Mutating a minibinder against Pseudomonas acyl carrier protein

The target is acyl carrier protein from Pseudomonas: MDIKTQIETLLSSFWDKRAQDIIDDPLSTDELGAPLDSISAVDAFVGIDKLVQRKLPVELIIRHGGYNSKVQFITEITDKVLRHLKEQPK

The starting binder is: SDEDDDKLVEEIKKLLEEVLEKADDGDDKDEIVDLLDQVRDLIMKLSGKFSPRFIRSSLKAIDEIIENGGDVDERGEYKLELIARFF

Predicted starting complex, target first:
């Protein structure tokens, strides 16, 4: 499995777990809004850092306003991570 | 009230800036915990007009640092900056 697919898989799993946590929270009212805020998105990088073997500059990769959809989350982060890896090879 | 929230937000931002300065200096972890306890208490006083998701994420980030003994790494600093900026 190539690095792009591995990144996308990690992000997909992260999104799905966060969506389940929101559904399971009886006080949650966020089903229609921005599903993943930028503070929470930082935590997705624990797994990505291990995968790519470096501490990524999350402040340059994460959207400040968060993400409105799973596709946006996966696509934008994957593209920025891959661009960063290309510009700063090991 | 709106005016009470404005005062709380101003104090929250002030305390977070102080935490970030102490984290950059690399010392005073007990003081960082004390300051973040105060921030947590102030956030809990905010009215219900603030986004519940943002409040929950902010409290979680603060609690993680407190549970880690006041140790703030680069990503923790970024989270605190987002909290201060987004209020």
């Amino acid at each position: 499995m190539d690095i792009k697919t591995q990144i996308e898989t990690l992000l997909s799993s992260f999104w799905d777990k966060r969506a389940q946590d929101i559904i399971d929270d009886p006080l949650s009212t966020d089903e229609l809004g921005a599903p993943l805020d930028s503070i929470s998105a930082v935590d997705a990088f624990v797994g990505i850092d291990k995968l790519v073997q470096r501490k990524l500059p999350v402040e340059l990769i994460i959207r400040h306003g968060g993400y409105n959809s799973k596709v946006q989350f996966i696509t934008e982060i994957t593209d920025k991570v891959l661009r960063h890896l290309k510009e700063q090879p090991k | 009230s709106d005016e009470d929230d404005d005062k709380l937000v101003e104090e929250i931002k002030k305390l977070l800036e102080e935490v970030l300065e102490k984290a950059d200096d690399g010392d005073d972890k007990d003081e960082i915990v004390d300051l973040l306890d105060q921030v947590r208490d102030l956030i809990m006083k905010l009215s219900g007009k603030f986004s519940p998701r943002f409040i929950r994420s902010s409290l979680k980030a603060i609690d993680e640092i407190i549970e880690n003994g006041g140790d703030v790494d680069e990503r923790g600093e970024y989270k605190l900056e987002l909290i201060a900026r987004f209020f």

Every structure and every change in binding described here is a computed prediction, and none has been measured.

1. The first candidate changes the binder's Lys79 to Pro. This helix 4 lysine lies against the target's Ile39 and Val42 and forms a salt bridge with Asp43. The variant's affinity is estimated to be far lower than that of the parent, the best design so far, which we keep. No reliable complex emerges. Proline cannot replace the charge, and it likely distorts the helix as well.

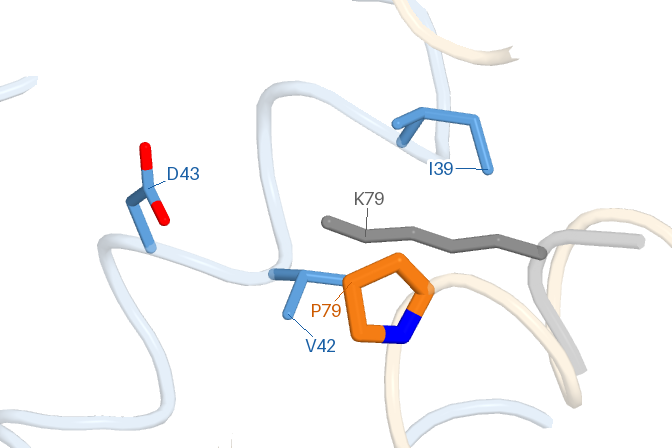
Lys79 to Pro beside the target's Ile39, Val42 and Asp43, with the old side chain gray, the new one orange and target residues blue. Throughout, dashed lines are the polar contacts of just the one model drawn; some don't hold up in repeat predictions, and the text doesn't count them.

2. Next come Arg53 to Gly and Arg75 to Leu together. Arg53, in helix 3, hydrogen-bonds to the backbone of the target's Ala34 and rests on Pro35 and Asp37, while Arg75, in helix 4, only grazes the target's Val42 and Val46. The predicted strength of binding shrinks sharply, and the parent stays. The model cannot place this variant with confidence. Losing two positive charges near an acidic surface may be the cause, but we cannot apportion the blame.

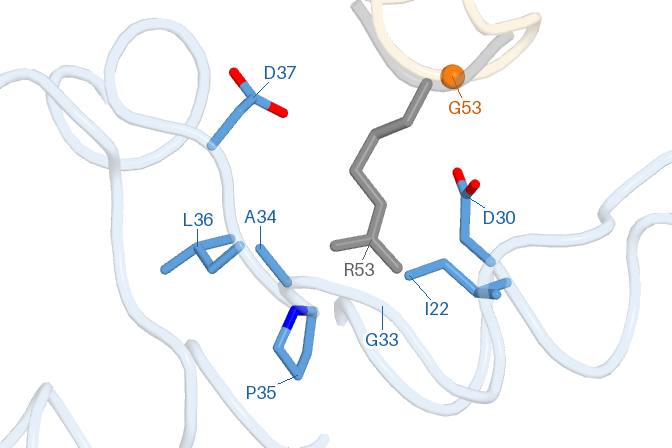
Arg53 to Gly, with the target's Asp30, Ala34, Pro35 and Asp37.

3. Asp71 to Glu alters a binder loop residue that has no lasting contact with the target. In the prediction, this renders the binder neither more nor less potent, and the mutation is dropped. Glutamate makes no steady contact either, so the interface probably has little way of sensing the extra methylene.

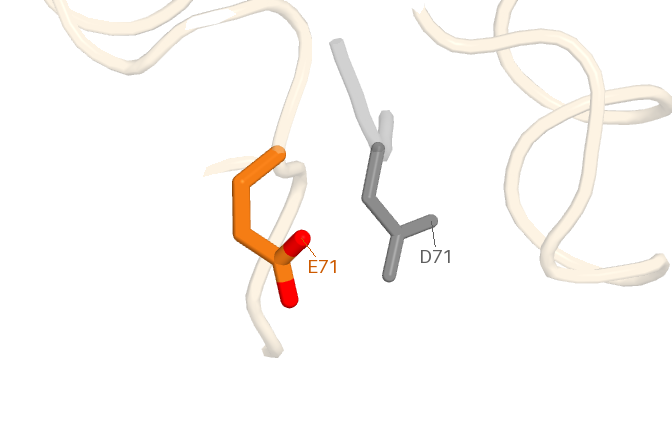
Asp71 to Glu, with no target residue near enough to draw.

4. Pro52 to Arg falls in helix 3, where the proline does not engage the target. Relative to the parent, the modelled variant probably binds the same, so Pro52 remains. The arginine finds no regular partner, which suggests that positive charge is of little use without something to pair with.

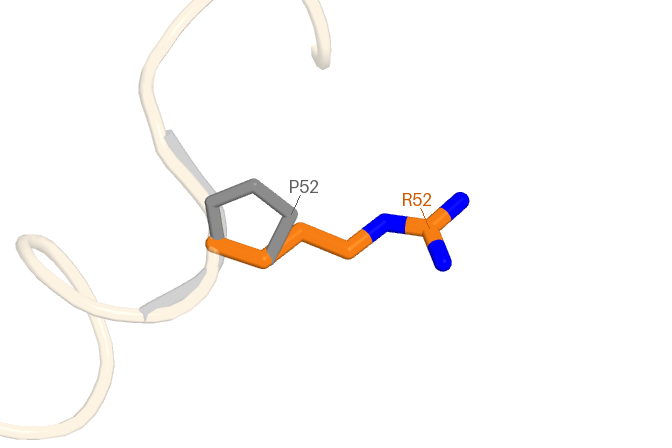
Pro52 to Arg, with no target residue in the immediate vicinity.

5. Phe86 to His replaces a residue near the end of helix 4 that has no consistent hold on the target. In terms of predicted binding, the mutation makes the binder superior to the parent, and this candidate becomes the new parent. Histidine is smaller and more polar, but it too lacks a steady contact in this model, so the contacts do not explain the gain.

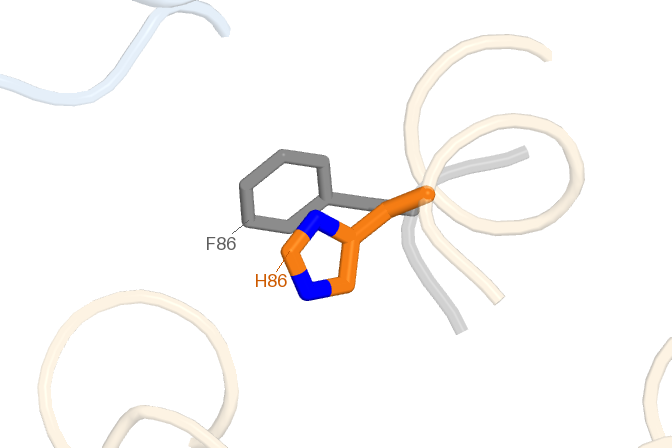
Phe86 to His, with no target residue close enough to show.

6. Leu82 to Val shortens a helix 4 side chain that sits against the target's Ser38 and Ile39. The variant's affinity is estimated to be higher than the parent's, and Val82 is carried forward. Valine keeps the Ile39 contact but gives up Ser38, and a hydrogen bond from the binder's Arg85 to the target's His64 also disappears. Lost contacts hardly account for an improvement, though a compact hydrophobic group may let the helix seat more comfortably.

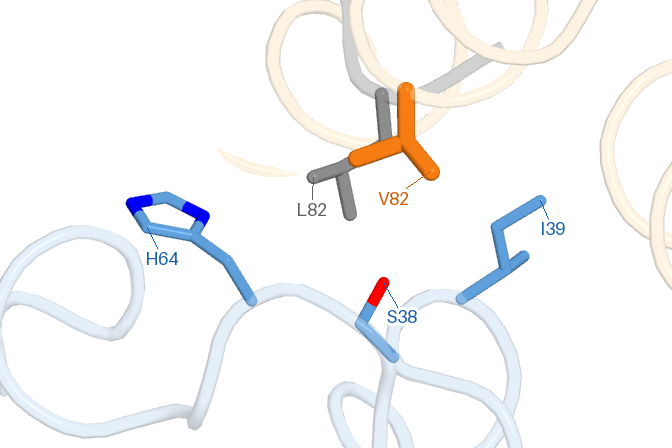
Leu82 to Val, with the target's Ser38, Ile39 and His64.

7. Arg75 to Glu reverses a charge in helix 4. In the current parent, this arginine lies along the target's Val42, Lys55 and Val58, pairs with Asp49 and hydrogen-bonds to the Leu56 backbone. Computed binding strength falls steeply, and Arg75 is retained. There is no trustworthy bound model to inspect, but a carboxylate would be expected to repel Asp49 and could not donate that hydrogen bond.

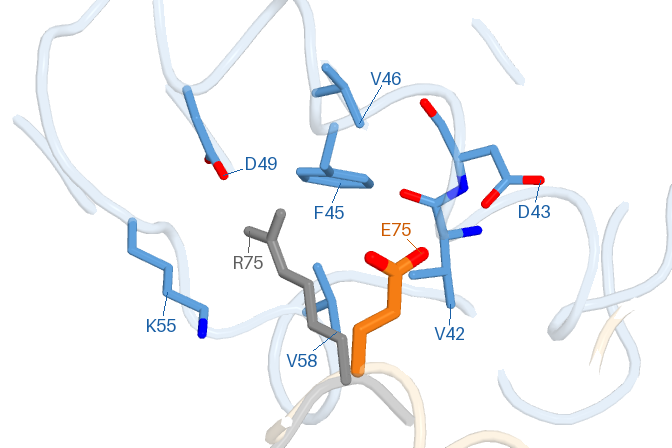
Arg75 to Glu among the target's Val42, Asp49, Lys55 and Val58.

8. Arg53 to Gly is now tested alone, in a parent where the arginine forms a salt bridge with the target's Asp30. The mutation is predicted to leave the binder about as potent as before, and it is not adopted. Glycine merely brushes the target's Asp37. The salt bridge thus seems dispensable, which points toward Leu75 as the trouble in candidate 2, although the parent there was different.

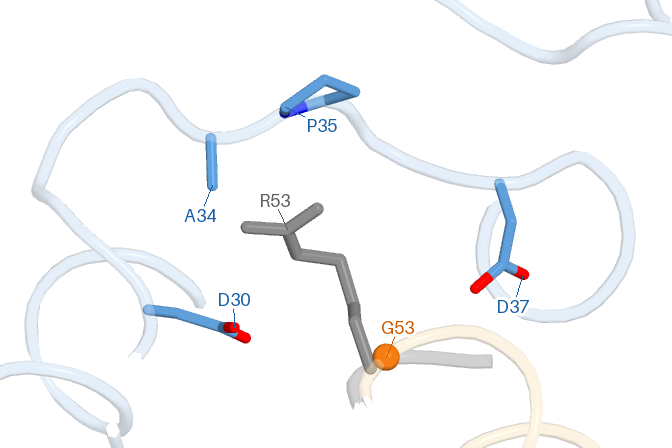
Arg53 to Gly near the target's Asp30, Ala34, Pro35 and Asp37.

9. This candidate combines Arg56 to Ile with Arg75 to Asn. Arg56, in helix 3, has no stable target contact, whereas Arg75 still reaches across the target's Val42, Lys55 and Val58 to Asp49 and the Leu56 backbone. Relative to the parent, the variant is expected to bind much worse, and both arginines stay. No convincing pose is found. Asparagine lacks the length and charge to serve Asp49, a likely explanation given candidate 7, but Ile56 may contribute.

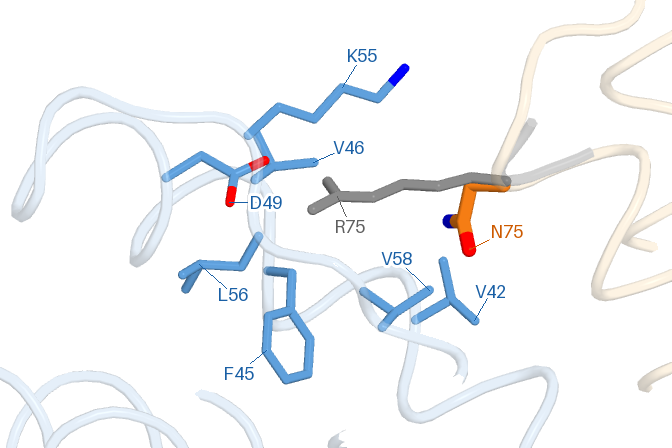
Arg75 to Asn, with the target's Val42, Asp49, Leu56 and Val58.

10. Val82 to Tyr puts an aromatic ring where the binder's valine meets the target's Ile39. For binding the target, the model rates this variant far inferior to the parent, and we keep valine. The complex is no longer predicted reliably. Since valine also outdoes leucine here, the simplest reading is that there is too little room for a large side chain.

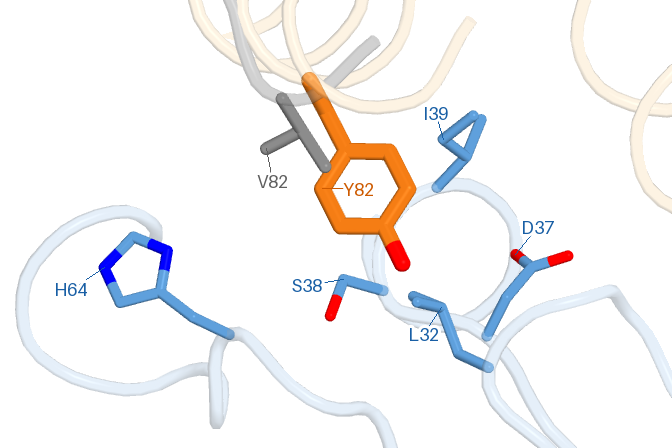
Val82 to Tyr, with the target's Asp37, Ser38, Ile39 and His64.

11. Asp73 to Lys is paired with Lys79 to Ala. Asp73, in a binder loop, lightly touches the target's Lys55, and Lys79 covers the target's Ile39 and Val42 while pairing with Asp43. Estimated affinity is far below the parent's, so neither mutation is kept. Lys73 has no steady contact, and Ala79 scarcely reaches Ile39 and Val42. The binder's Arg75 gains packing against the target's Val46, and its Glu81 a salt bridge to Lys55, evidently without compensating. Alanine suits a helix, so lost lysine contacts are a plausible cause both here and with proline, though Lys73 could share the blame.

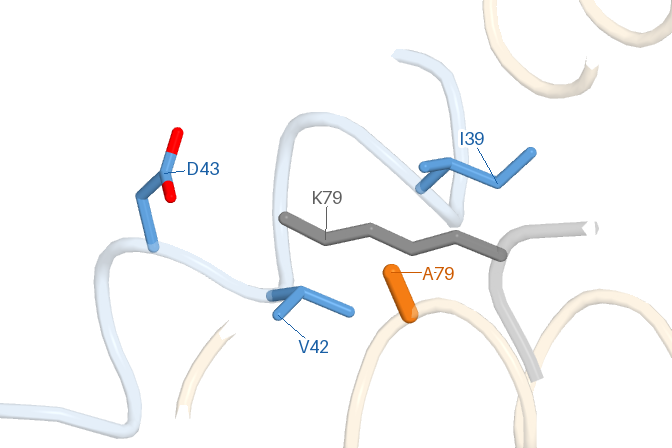
Lys79 to Ala, facing the target's Ile39, Val42 and Asp43.

12. Ser57 to Asp changes a helix 3 residue that hydrogen-bonds to the target's Asp37 and Ser40 and leans on Ile39. The modelled strength of binding shrinks greatly, and the parent is unchanged. Aspartate preserves the Ile39 contact and the bond to Ser40, but it sets a negative charge beside Asp37. Trading a hydrogen bond for repulsion very likely explains the loss.

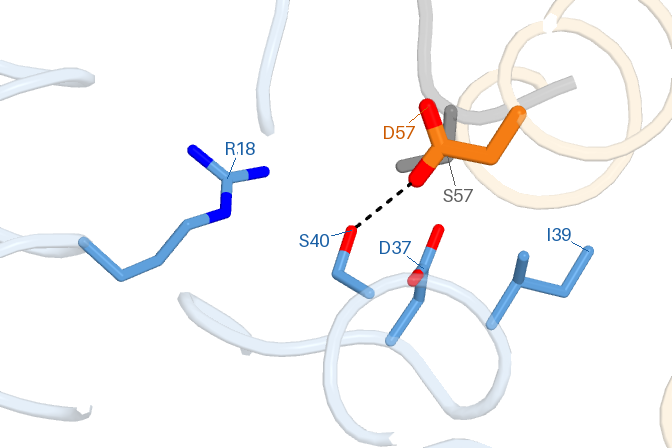
Ser57 to Asp, with the target's Asp37, Ile39 and Ser40.

13. Tyr78 to Arg and Arg85 to Val both lie in helix 4. Tyr78 rests on the target's Val42, Val58 and Glu59, and Arg85 makes only glancing contact with the target's His64. Together they are predicted to render the binder more potent, giving us a new parent. The pose shifts. Arg78 now pairs with the target's Asp49, hydrogen-bonds to the Leu56 backbone and lies against Lys55 and Val58, while Val85 contacts Glu59. In effect, Arg78 takes over the site that Arg75 occupied, one helical turn away. It may reach that site more easily, but its contribution is not separated from that of Val85.

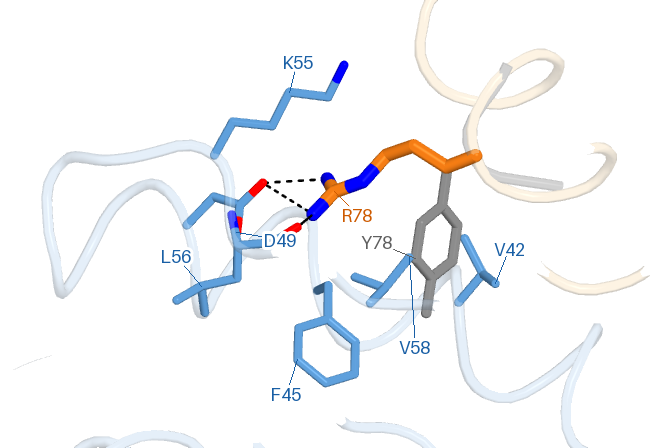
Tyr78 to Arg among the target's Val42, Asp49, Lys55, Leu56 and Val58.

14. Arg53 to Gly returns, this time with Glu81 to Lys. Arg53 now rests on the target's Pro35, and Glu81, in helix 4, presses against the target's like-charged Glu59. Relative to the parent, the pair is predicted to bind better, and both are carried forward. Gly53 just skims the target's Asp37, and the binder's Arg56 gains a salt bridge to Asp30. Lys81 still touches Glu59, though it is now close to the target's positive Lys55. Relief of the repulsion between glutamates may help, as may the new salt bridge. Gly53 alone was neutral in an earlier parent, but neither mutation is isolated in this one.

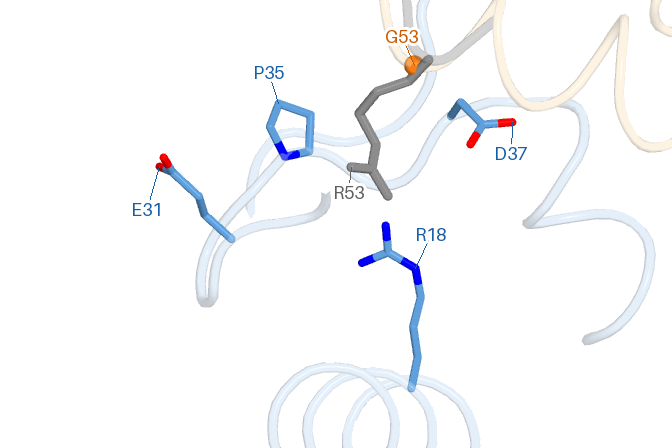
Arg53 to Gly, with the target's Arg18, Glu31, Pro35 and Asp37.

15. Ser58 to Phe comes with Val82 to Thr. Ser58, in helix 3, is at the fringe of the target's Ile39, while Val82 now nestles among the target's Ser38, Ile39, Val42 and Glu59. In computed binding the variant is greatly inferior to the parent, and both mutations are discarded. Phe58 gets no firmer grip on Ile39, and Thr82 keeps only Ser38 and Val42. Threonine has valine's shape, so its hydroxyl may be unwelcome in this largely hydrophobic spot, though the bulk of Phe58 could also be responsible.

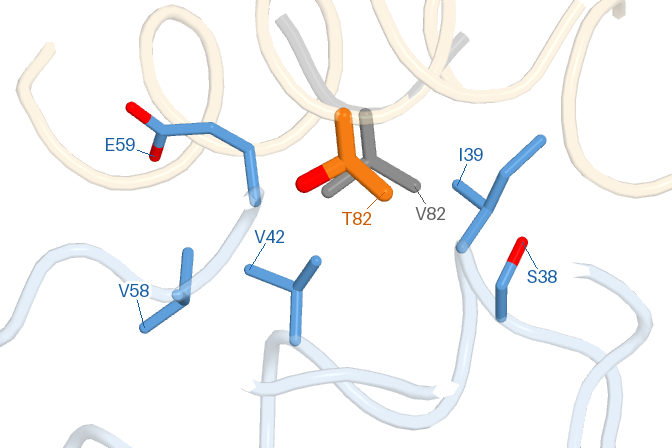
Val82 to Thr, with the target's Ser38, Ile39, Val42, Val58 and Glu59.

16. Asp4 to Glu is combined with Arg75 to Leu. Asp4, in helix 1, has no regular target contact, and Arg75 now forms a salt bridge with the target's Asp43. The variant's affinity is estimated to be close to the parent's, and the parent stands. Glu4 stays clear of the interface, Leu75 grazes the target's Val42, Asp43 and Val46, and the binder's Val82 picks up a contact with the target's Val58. Every earlier candidate lacking Arg75 was predicted to bind far worse. Presumably it matters less now that Arg78 serves Asp49 and Lys79 still pairs with Asp43.

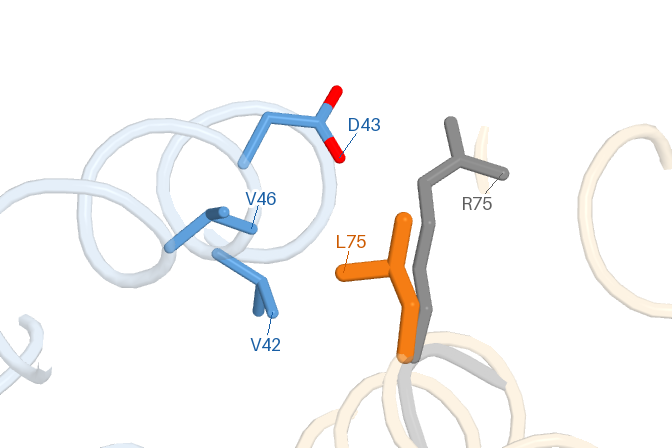
Arg75 to Leu, with the target's Val42, Asp43 and Val46.

The best design overall is candidate 14: SDEDDDKLVEEIKKLLEEVLEKADDGDDKDEIVDLLDQVRDLIMKLSGKFSPGFIRSSLKAIDEIIENGGDVDERGERKLKVIAVHF

It carries Arg53 to Gly, Tyr78 to Arg, Glu81 to Lys, Leu82 to Val, Arg85 to Val and Phe86 to His. It is predicted to bind far better than the starting binder, through a confidently modelled interface. His86, which at first had no steady partner, here hydrogen-bonds to the target's Ser38, His64 and Glu59 backbone and lies against Ile62.

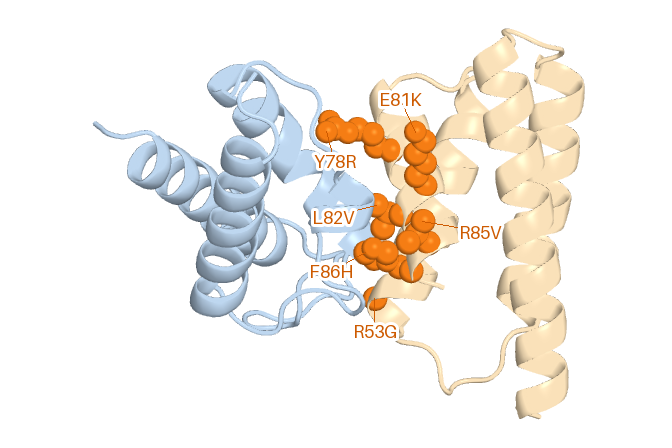
The whole final complex, with the target pale blue, the binder pale orange and the side chains that differ from the start as orange spheres.

For this target, the predictions favor a binder that covers the hydrophobic Ile39, Val42 and Val58 and offers suitable partners to the surrounding aspartates. On the binder, Phe54 and Ile83 help cover Ile39, and position 82 does best with a compact, nonpolar valine. Lysine at 79 supplies both packing and a charge for the target's Asp43. An arginine should reach the target's Asp49 and Leu56 backbone, from position 78 in the best design. Position 57 suits a neutral hydrogen-bonding serine next to the target's Asp37 and Ser40, and histidine is preferred to phenylalanine at 86. The binder's Arg56, Lys81 and Val85 add contacts at the edges, although their individual worth is untested.

The predictions argue against placing acidic side chains beside the target's Asp37 or Asp49, against proline or a stubby residue at binder position 79, and against bulk or, less certainly, polarity at 82. They also discourage removing the arginine that serves Asp49 unless another takes its place.